# Substitutions at the interface of a nanobody and a zinc ribbon domain-containing protein

The target was a zinc ribbon domain-containing protein from Methylotuvimicrobium, with the sequence: MKRCPCCNARLNDAPLCPRCGADLSRVLSCEQRAKQWLALSLQTLEAGHATIAAHAVKRSLSYRQTLEARIFREFLIRHQYGALYDSLARQDWPSARQTISNLHVLQGDNEALRRFQEFINHLSARSTNHSEPYSRWHLL

The starting binder was a nanobody, numbered here sequentially along its chain: EVQLVESGGGLVQAGGSLRLSCVASGITVENSALAWYRQPPGNERDWVATILDGVTLYADSVKGRFTVSRDNAKNTLYLQMNSLEPEDTATYYCWDYINKIWGQGTLVTVSS

A model of the two together, with the target as the first chain:
Amino acid sequence: MKRCPCCNARLNDAPLCPRCGADLSRVLSCEQRAKQWLALSLQTLEAGHATIAAHAVKRSLSYRQTLEARIFREFLIRHQYGALYDSLARQDWPSARQTISNLHVLQGDNEALRRFQEFINHLSARSTNHSEPYSRWHLL
Amino acid sequence: EVQLVESGGGLVQAGGSLRLSCVASGITVENSALAWYRQPPGNERDWVATILDGVTLYADSVKGRFTVSRDNAKNTLYLQMNSLEPEDTATYYCWDYINKIWGQGTLVTVSS
């Protein structure tokens, strides 16, 4: 933290403001924890565990809304939509449902995710009676 | 200071069951990213399972046989191991991803 949130004095990462005396040690601790959770999110995504990565970056943001974590969350959202479309194309309904769950962790509840859930429910019921290539699922 | 202490290891016949415990101090297991790893004799540590926010993941070799759980009141992480096989013989470790702390390990030996 470069500036005191109370009086805008320069801090040089000091835990106590030299001008107004505000105790900033809790903020510095939250920033450090946010970085640790973000590092876990990066590591777990690289290892192929996107579900854990989604939970870890959400935890990072709950400690502090760092720019790095916000950028990575947006990257992970795009990565997960790519995985969702790939799973739908393969008719891998379990993977598609898990990816929707990951996106819900990252974005919260939204209309697009509800539509994807309904779409998967419909297609999974049909796949037991007729094997049909689904090349026209781009209804967005 | 963060500490993880494993227990519950021992000798068991193939097909048997054991429950391992990992008692934590200095952290709250409910709010932690924790894992079980195992190290077979003469080999590298292998990932077994992870738990974060109620989400559990398992290595393919143990899926369906092992279950991770936690008791938040006792601040303890568990590994329930069923249908044990000789290849499950290893020292089992608890791991804290955030603080980068290992427990001391508990030895599990599965005899044929």

All structures and binding outcomes below were computational predictions, not measurements.

## CDR2 and the target helix around H55

The first variant changed V to T at position 55, in CDR2, where the valine lay against target residues T51, I52 and H55. The predicted outcome for engagement of the target was a large loss, so the starting design remained the reference. The threonine touched only target H55, adding a hydrogen bond to it. Binder D53 also stopped packing against that histidine, and binder N99 lost its hydrogen bond to target R33. Because threonine is close to valine in shape, the cost may have come from bringing a hydroxyl to a largely nonpolar patch.

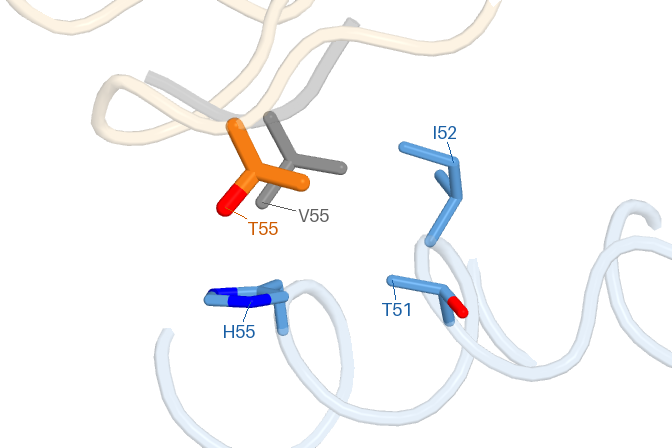
V to T at position 55, with the old side chain in gray, the new one in orange and target T51, I52 and H55 in blue. In every panel, a dashed line is a polar contact in that particular model; the discussion ignores those that don't recur across predictions.

The next variant combined D to Q at position 53 with N to E at position 99, in CDR3. Binder D53 had rested on target H55 and formed a salt bridge with target R59, while N99 had bonded to target R33. In simulations of the complex, this variant was predicted to bind far less favorably than the reference. It could not be placed reliably on the target. Removing the charge opposite R59 was a plausible cause, although neither substitution was tested alone.

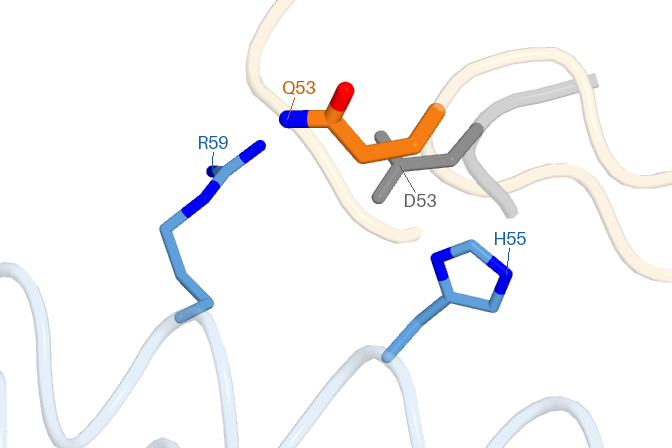
D to Q at position 53, with target H55 and R59.

Three CDR2 substitutions were then made together: L to I at position 52, D to G at position 53 and V to I at position 55. Binder L52 had sat among target W37, I52, H55 and A56, and the other two residues between them reached target T51, I52, H55 and R59. For this variant, the modelled interface was far worse than that of the reference. No dependable binding arrangement emerged, so the loss of the carboxylate could not be separated from the reshaping of the nonpolar side chains.

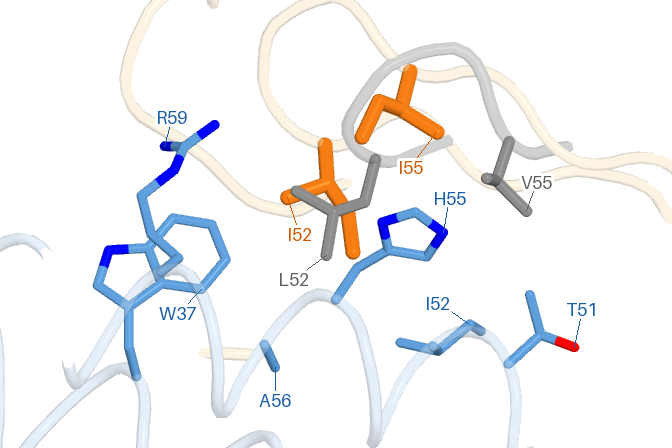
L to I at position 52 and V to I at position 55, with target W37, T51, I52, H55, A56 and R59.

Another variant paired L to F at position 57, a CDR2 residue touching target H49 and I52, with N to D at position 99, the partner of target R33. Its predicted affinity appeared lower than that of the reference. The aspartate made a salt bridge with R33, while the phenylalanine left H49 and lay against target T51 and I52, both of which binder V55 ceased to touch. The ring may have crowded its neighbor, and the new salt bridge was not enough to yield a net gain.

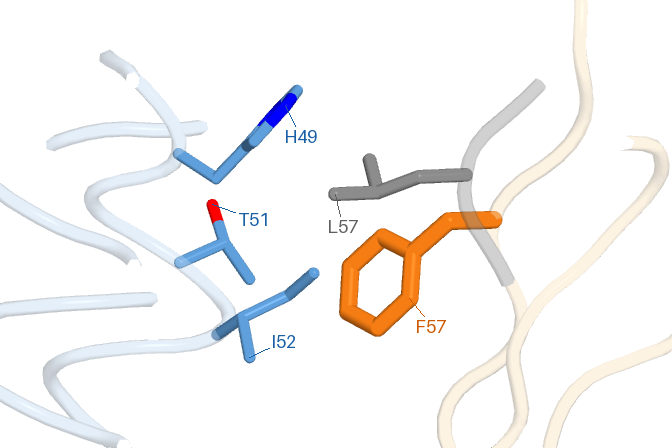
L to F at position 57, with target H49, T51 and I52.

N to Q at position 31, in CDR1, was tried with L to F at position 52. Binder N31 had made a backbone hydrogen bond to target R59, and L52 had occupied the surface between target W37 and H55. With these substitutions, computed binding came out much weaker than for the reference. The backbone bond survived, and the phenylalanine kept all the leucine's partners while also reaching R59. The contacts alone did not explain the result, though the ring may have been too bulky to seat well.

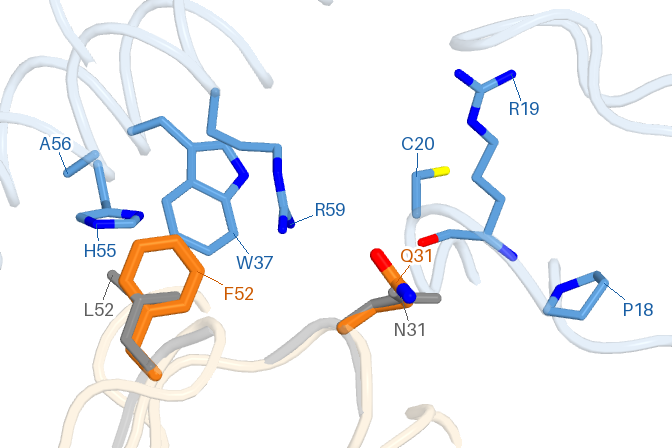
L to F at position 52 and N to Q at position 31, with the old binder laid onto the new pose and target P18, R19, C20, W37, H55, A56 and R59 drawn.

L to I at position 52 was then combined with N to I at position 99, altering the same nonpolar contact and the hydrogen bond partner of target R33. The predicted outcome for engagement was a loss relative to the reference. The isoleucine at binder position 52 retained target W37, H55 and A56 but missed target I52, and binder I99 only grazed R33. Branching nearer the backbone may have fitted the site less well than leucine, although either substitution could have been responsible.

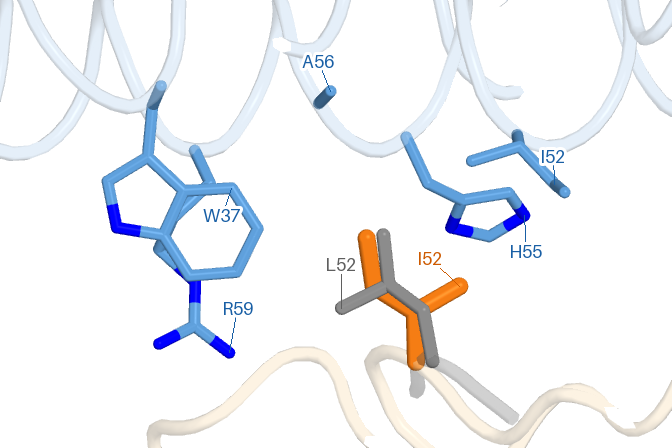
L to I at position 52, with target W37, I52, H55, A56 and R59.

## CDR3 and the target helix around L40

In CDR3, Y to L at position 97 replaced a ring that leaned on target L40. In simulations of the complex, this variant was predicted to bind more favorably than the reference and took its place. The leucine touched the same target residue, so no new partner accounted for the gain. A smaller aliphatic side chain may simply have been easier to accommodate beside L40 than a large ring bearing a hydroxyl.

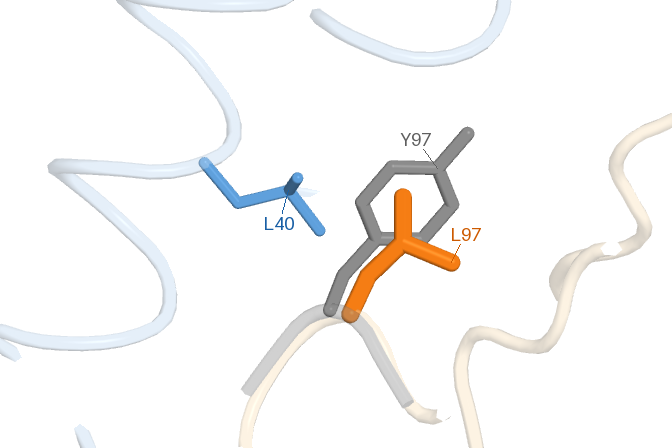
Y to L at position 97, with target L40.

The new reference received D to Y at position 53, L to I at position 97 and N to Y at position 99. Binder D53 had bridged to target R59 and both touched and hydrogen-bonded to target H55, while L97 and N99 had met target L40 and R33, respectively. The modelled interface of this variant was far worse than that of the reference. Its position on the target was uncertain. Loss of the aspartate's polar interactions was again a candidate explanation, alongside the added aromatic bulk.

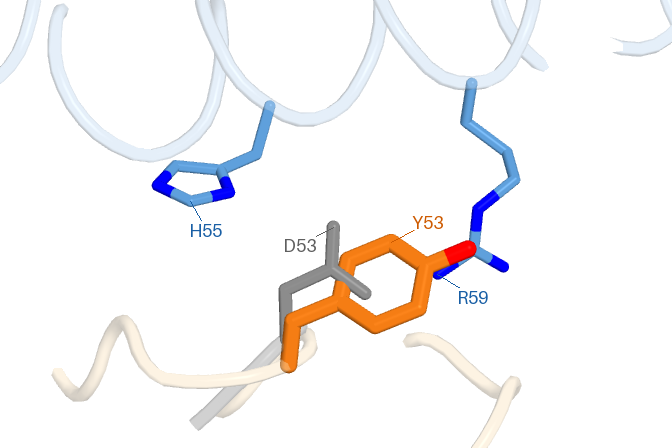
D to Y at position 53, with the variant laid onto the earlier design's pose and target H55 and R59 drawn.

## CDR1, CDR2 and the target surface from H49 to R59

The following variant carried N to D at position 31, G to S at position 54 and V to A at position 55. Binder N31 had made its backbone bond to target R59, G54 had lacked a lasting contact, and V55 had covered target T51, I52 and H55. Predicted affinity appeared higher than that of the reference, and all three substitutions were carried forward.

Binder D31 kept the backbone bond, S54 brushed target H55, and A55 touched only that histidine. Framework W47 of the binder lost a contact with target H49. A negative charge near R59 may have helped, but no substitution could be credited individually. Since alanine gave up the same contacts as threonine had, the earlier loss probably owed more to polarity than to reduced packing.

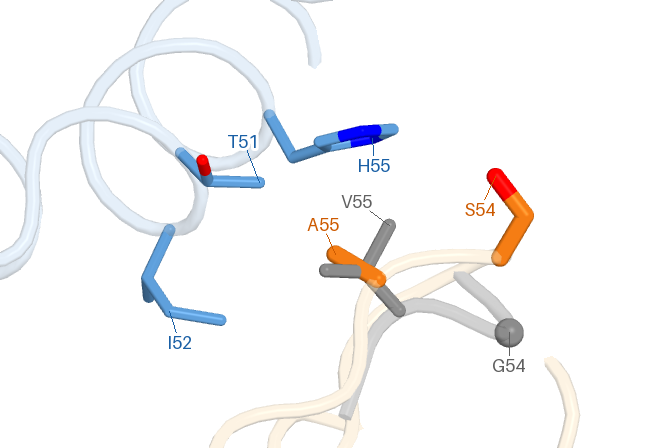
V to A at position 55 and G to S at position 54, with target T51, I52 and H55.

S to A at position 32 removed the hydroxyl from a CDR1 residue that only skimmed target W37 and R59. With this substitution, computed binding came out about equal to the reference, which was retained. The alanine had no persistent partner, suggesting that the serine's light contacts contributed little.

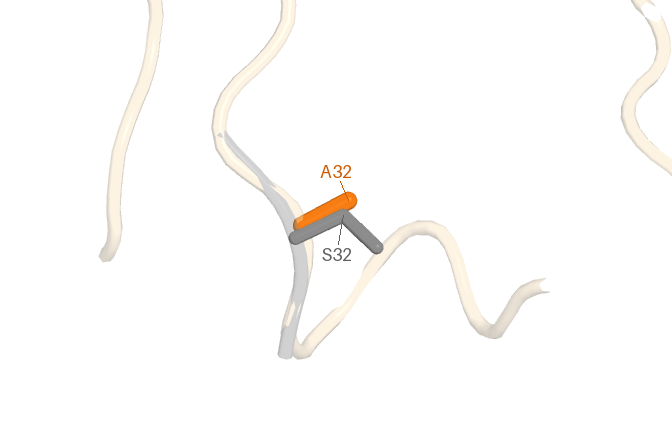
S to A at position 32, with no target residue near enough to be drawn.

S to Y at position 32 was next joined by L to F at position 52 and D to I at position 53. Besides the peripheral serine, these replaced the leucine seated among target W37, I52, H55 and A56 and the aspartate that engaged target H55 and R59. The predicted outcome for engagement was a large loss against the reference. No reliable complex was obtained, perhaps because bulky rings were introduced just as the charge pairing was removed.

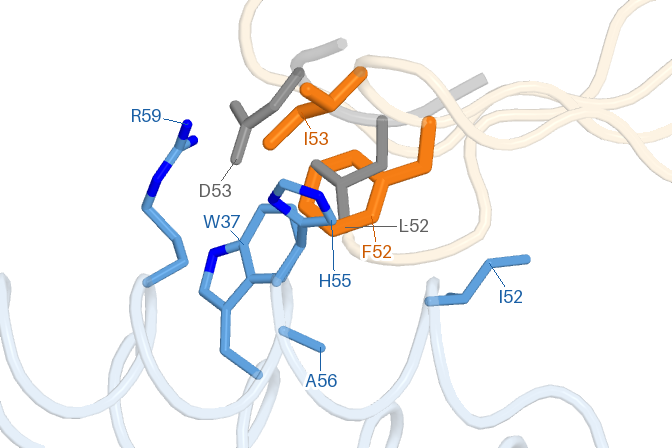
L to F at position 52 and D to I at position 53, with target W37, I52, H55, A56 and R59.

L to E at position 57 was paired with N to S at position 99. In the reference, the leucine touched only H49, in a target loop, and the asparagine still bonded to target R33. In simulations, this variant was predicted to bind more favorably and became the reference. The glutamate lay against target H49 and I52, binder W47 regained its contact with H49, and the serine had no steady partner. Glutamate may have packed through its methylene groups while leaving its charge solvated. The two effects were not separated, but the bond to R33 appeared dispensable.

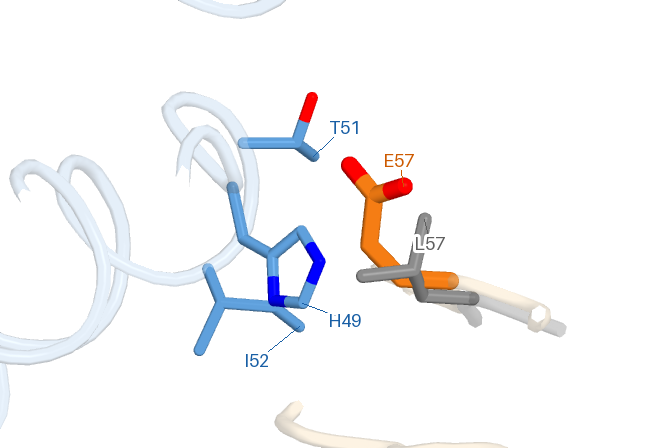
L to E at position 57, with target H49, T51 and I52.

A further variant made D to E at position 31, D to G at position 53 and S to A at position 54. Binder D31 had made the backbone bond to target R59, D53 had held both R59 and target H55, and S54 had lightly touched the histidine. The modelled interface was worse than that of the reference. The backbone bond persisted, but neither the glycine nor the alanine kept a stable contact. Loss of the D53 side chain was the likeliest cause, in keeping with the other variants that lacked it.

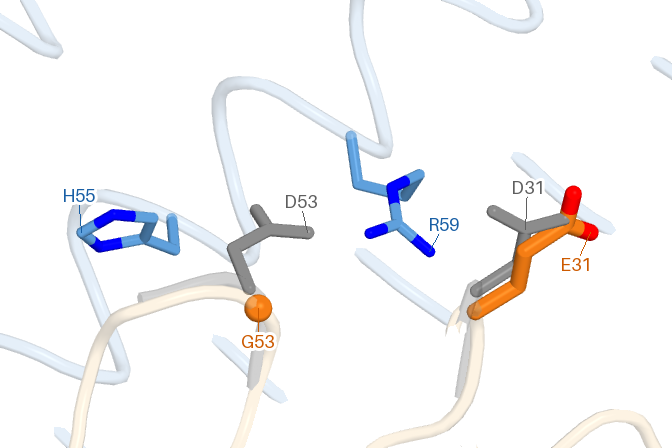
D to E at position 31 and D to G at position 53, with target H55 and R59.

## The contacts near target W37 and L40

L to A at position 97 shortened the CDR3 side chain resting on target L40. Predicted affinity appeared about the same as that of the reference, so the leucine was kept. Alanine still reached L40, which suggested that the earlier gain here came more from removing tyrosine than from a particular fit of leucine.

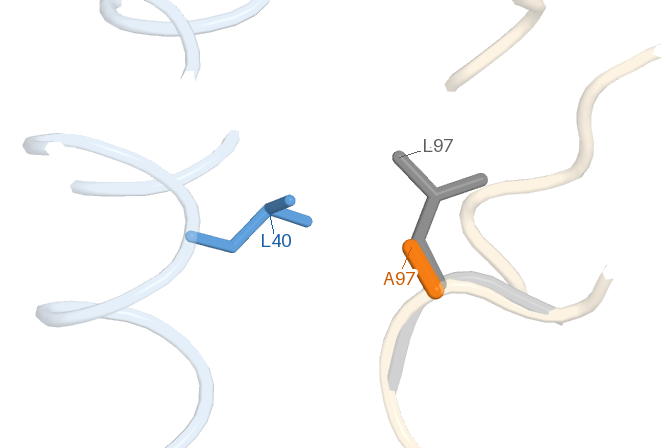
L to A at position 97, with target L40.

S to A at position 32 and L to A at position 97 were also combined, trimming the residue beside target W37 and R59 and the one against target L40. With both, computed binding came out about equal to the reference, and neither was adopted. Binder A32 grazed W37 and A97 still met L40, consistent with neither position needing more than a small side chain.

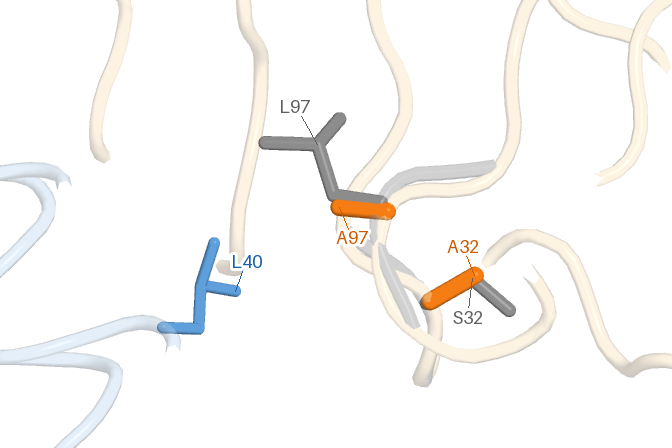
L to A at position 97 and S to A at position 32, with target L40.

## The interface as a whole

The best design carried N to D at position 31, G to S at position 54, V to A at position 55, L to E at position 57, Y to L at position 97 and N to S at position 99. It was predicted to bind far better than the starting design, and its interface was modelled with confidence.

Its sequence was: EVQLVESGGGLVQAGGSLRLSCVASGITVEDSALAWYRQPPGNERDWVATILDSATEYADSVKGRFTVSRDNAKNTLYLQMNSLEPEDTATYYCWDLISKIWGQGTLVTVSS

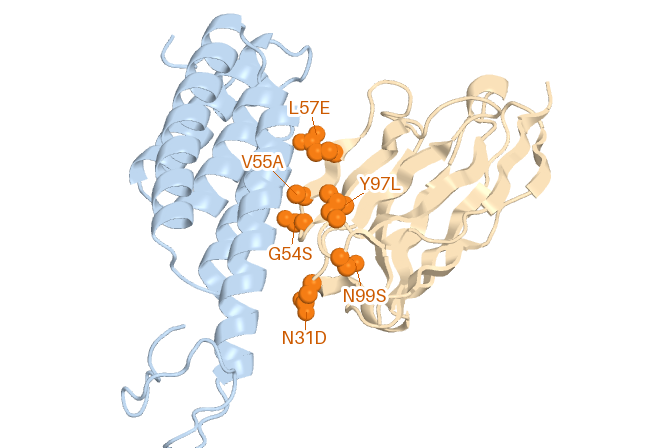
The whole final complex, with the target in pale blue, the binder in pale orange and the side chains that differ from the start as orange spheres.

The predictions favored a binder centered on CDR2, with leucine at position 52 against target W37, I52, H55 and A56, and aspartate at position 53 engaging target H55 and R59. Every variant that replaced either fared worse, although each also carried other substitutions. Around this center, binder A33 met target W37, W47 met target H49, T50 met target I52, and I98 lay across target Q36, W37 and L40. None of these supporting residues was varied.

Elsewhere, the predictions favored an aliphatic residue at position 97, where leucine and alanine served about equally. Alanine at 55, glutamate at 57 and aspartate at 31, with its backbone bond to target R59, were favored as parts of combinations, while positions 32 and 99 seemed to need no firm contact. The clearest choices to avoid were polar threonine at 55 and tyrosine at 97. Combined substitutions also argued against phenylalanine or isoleucine at 52, phenylalanine at 57 and removal of the carboxylate at 53.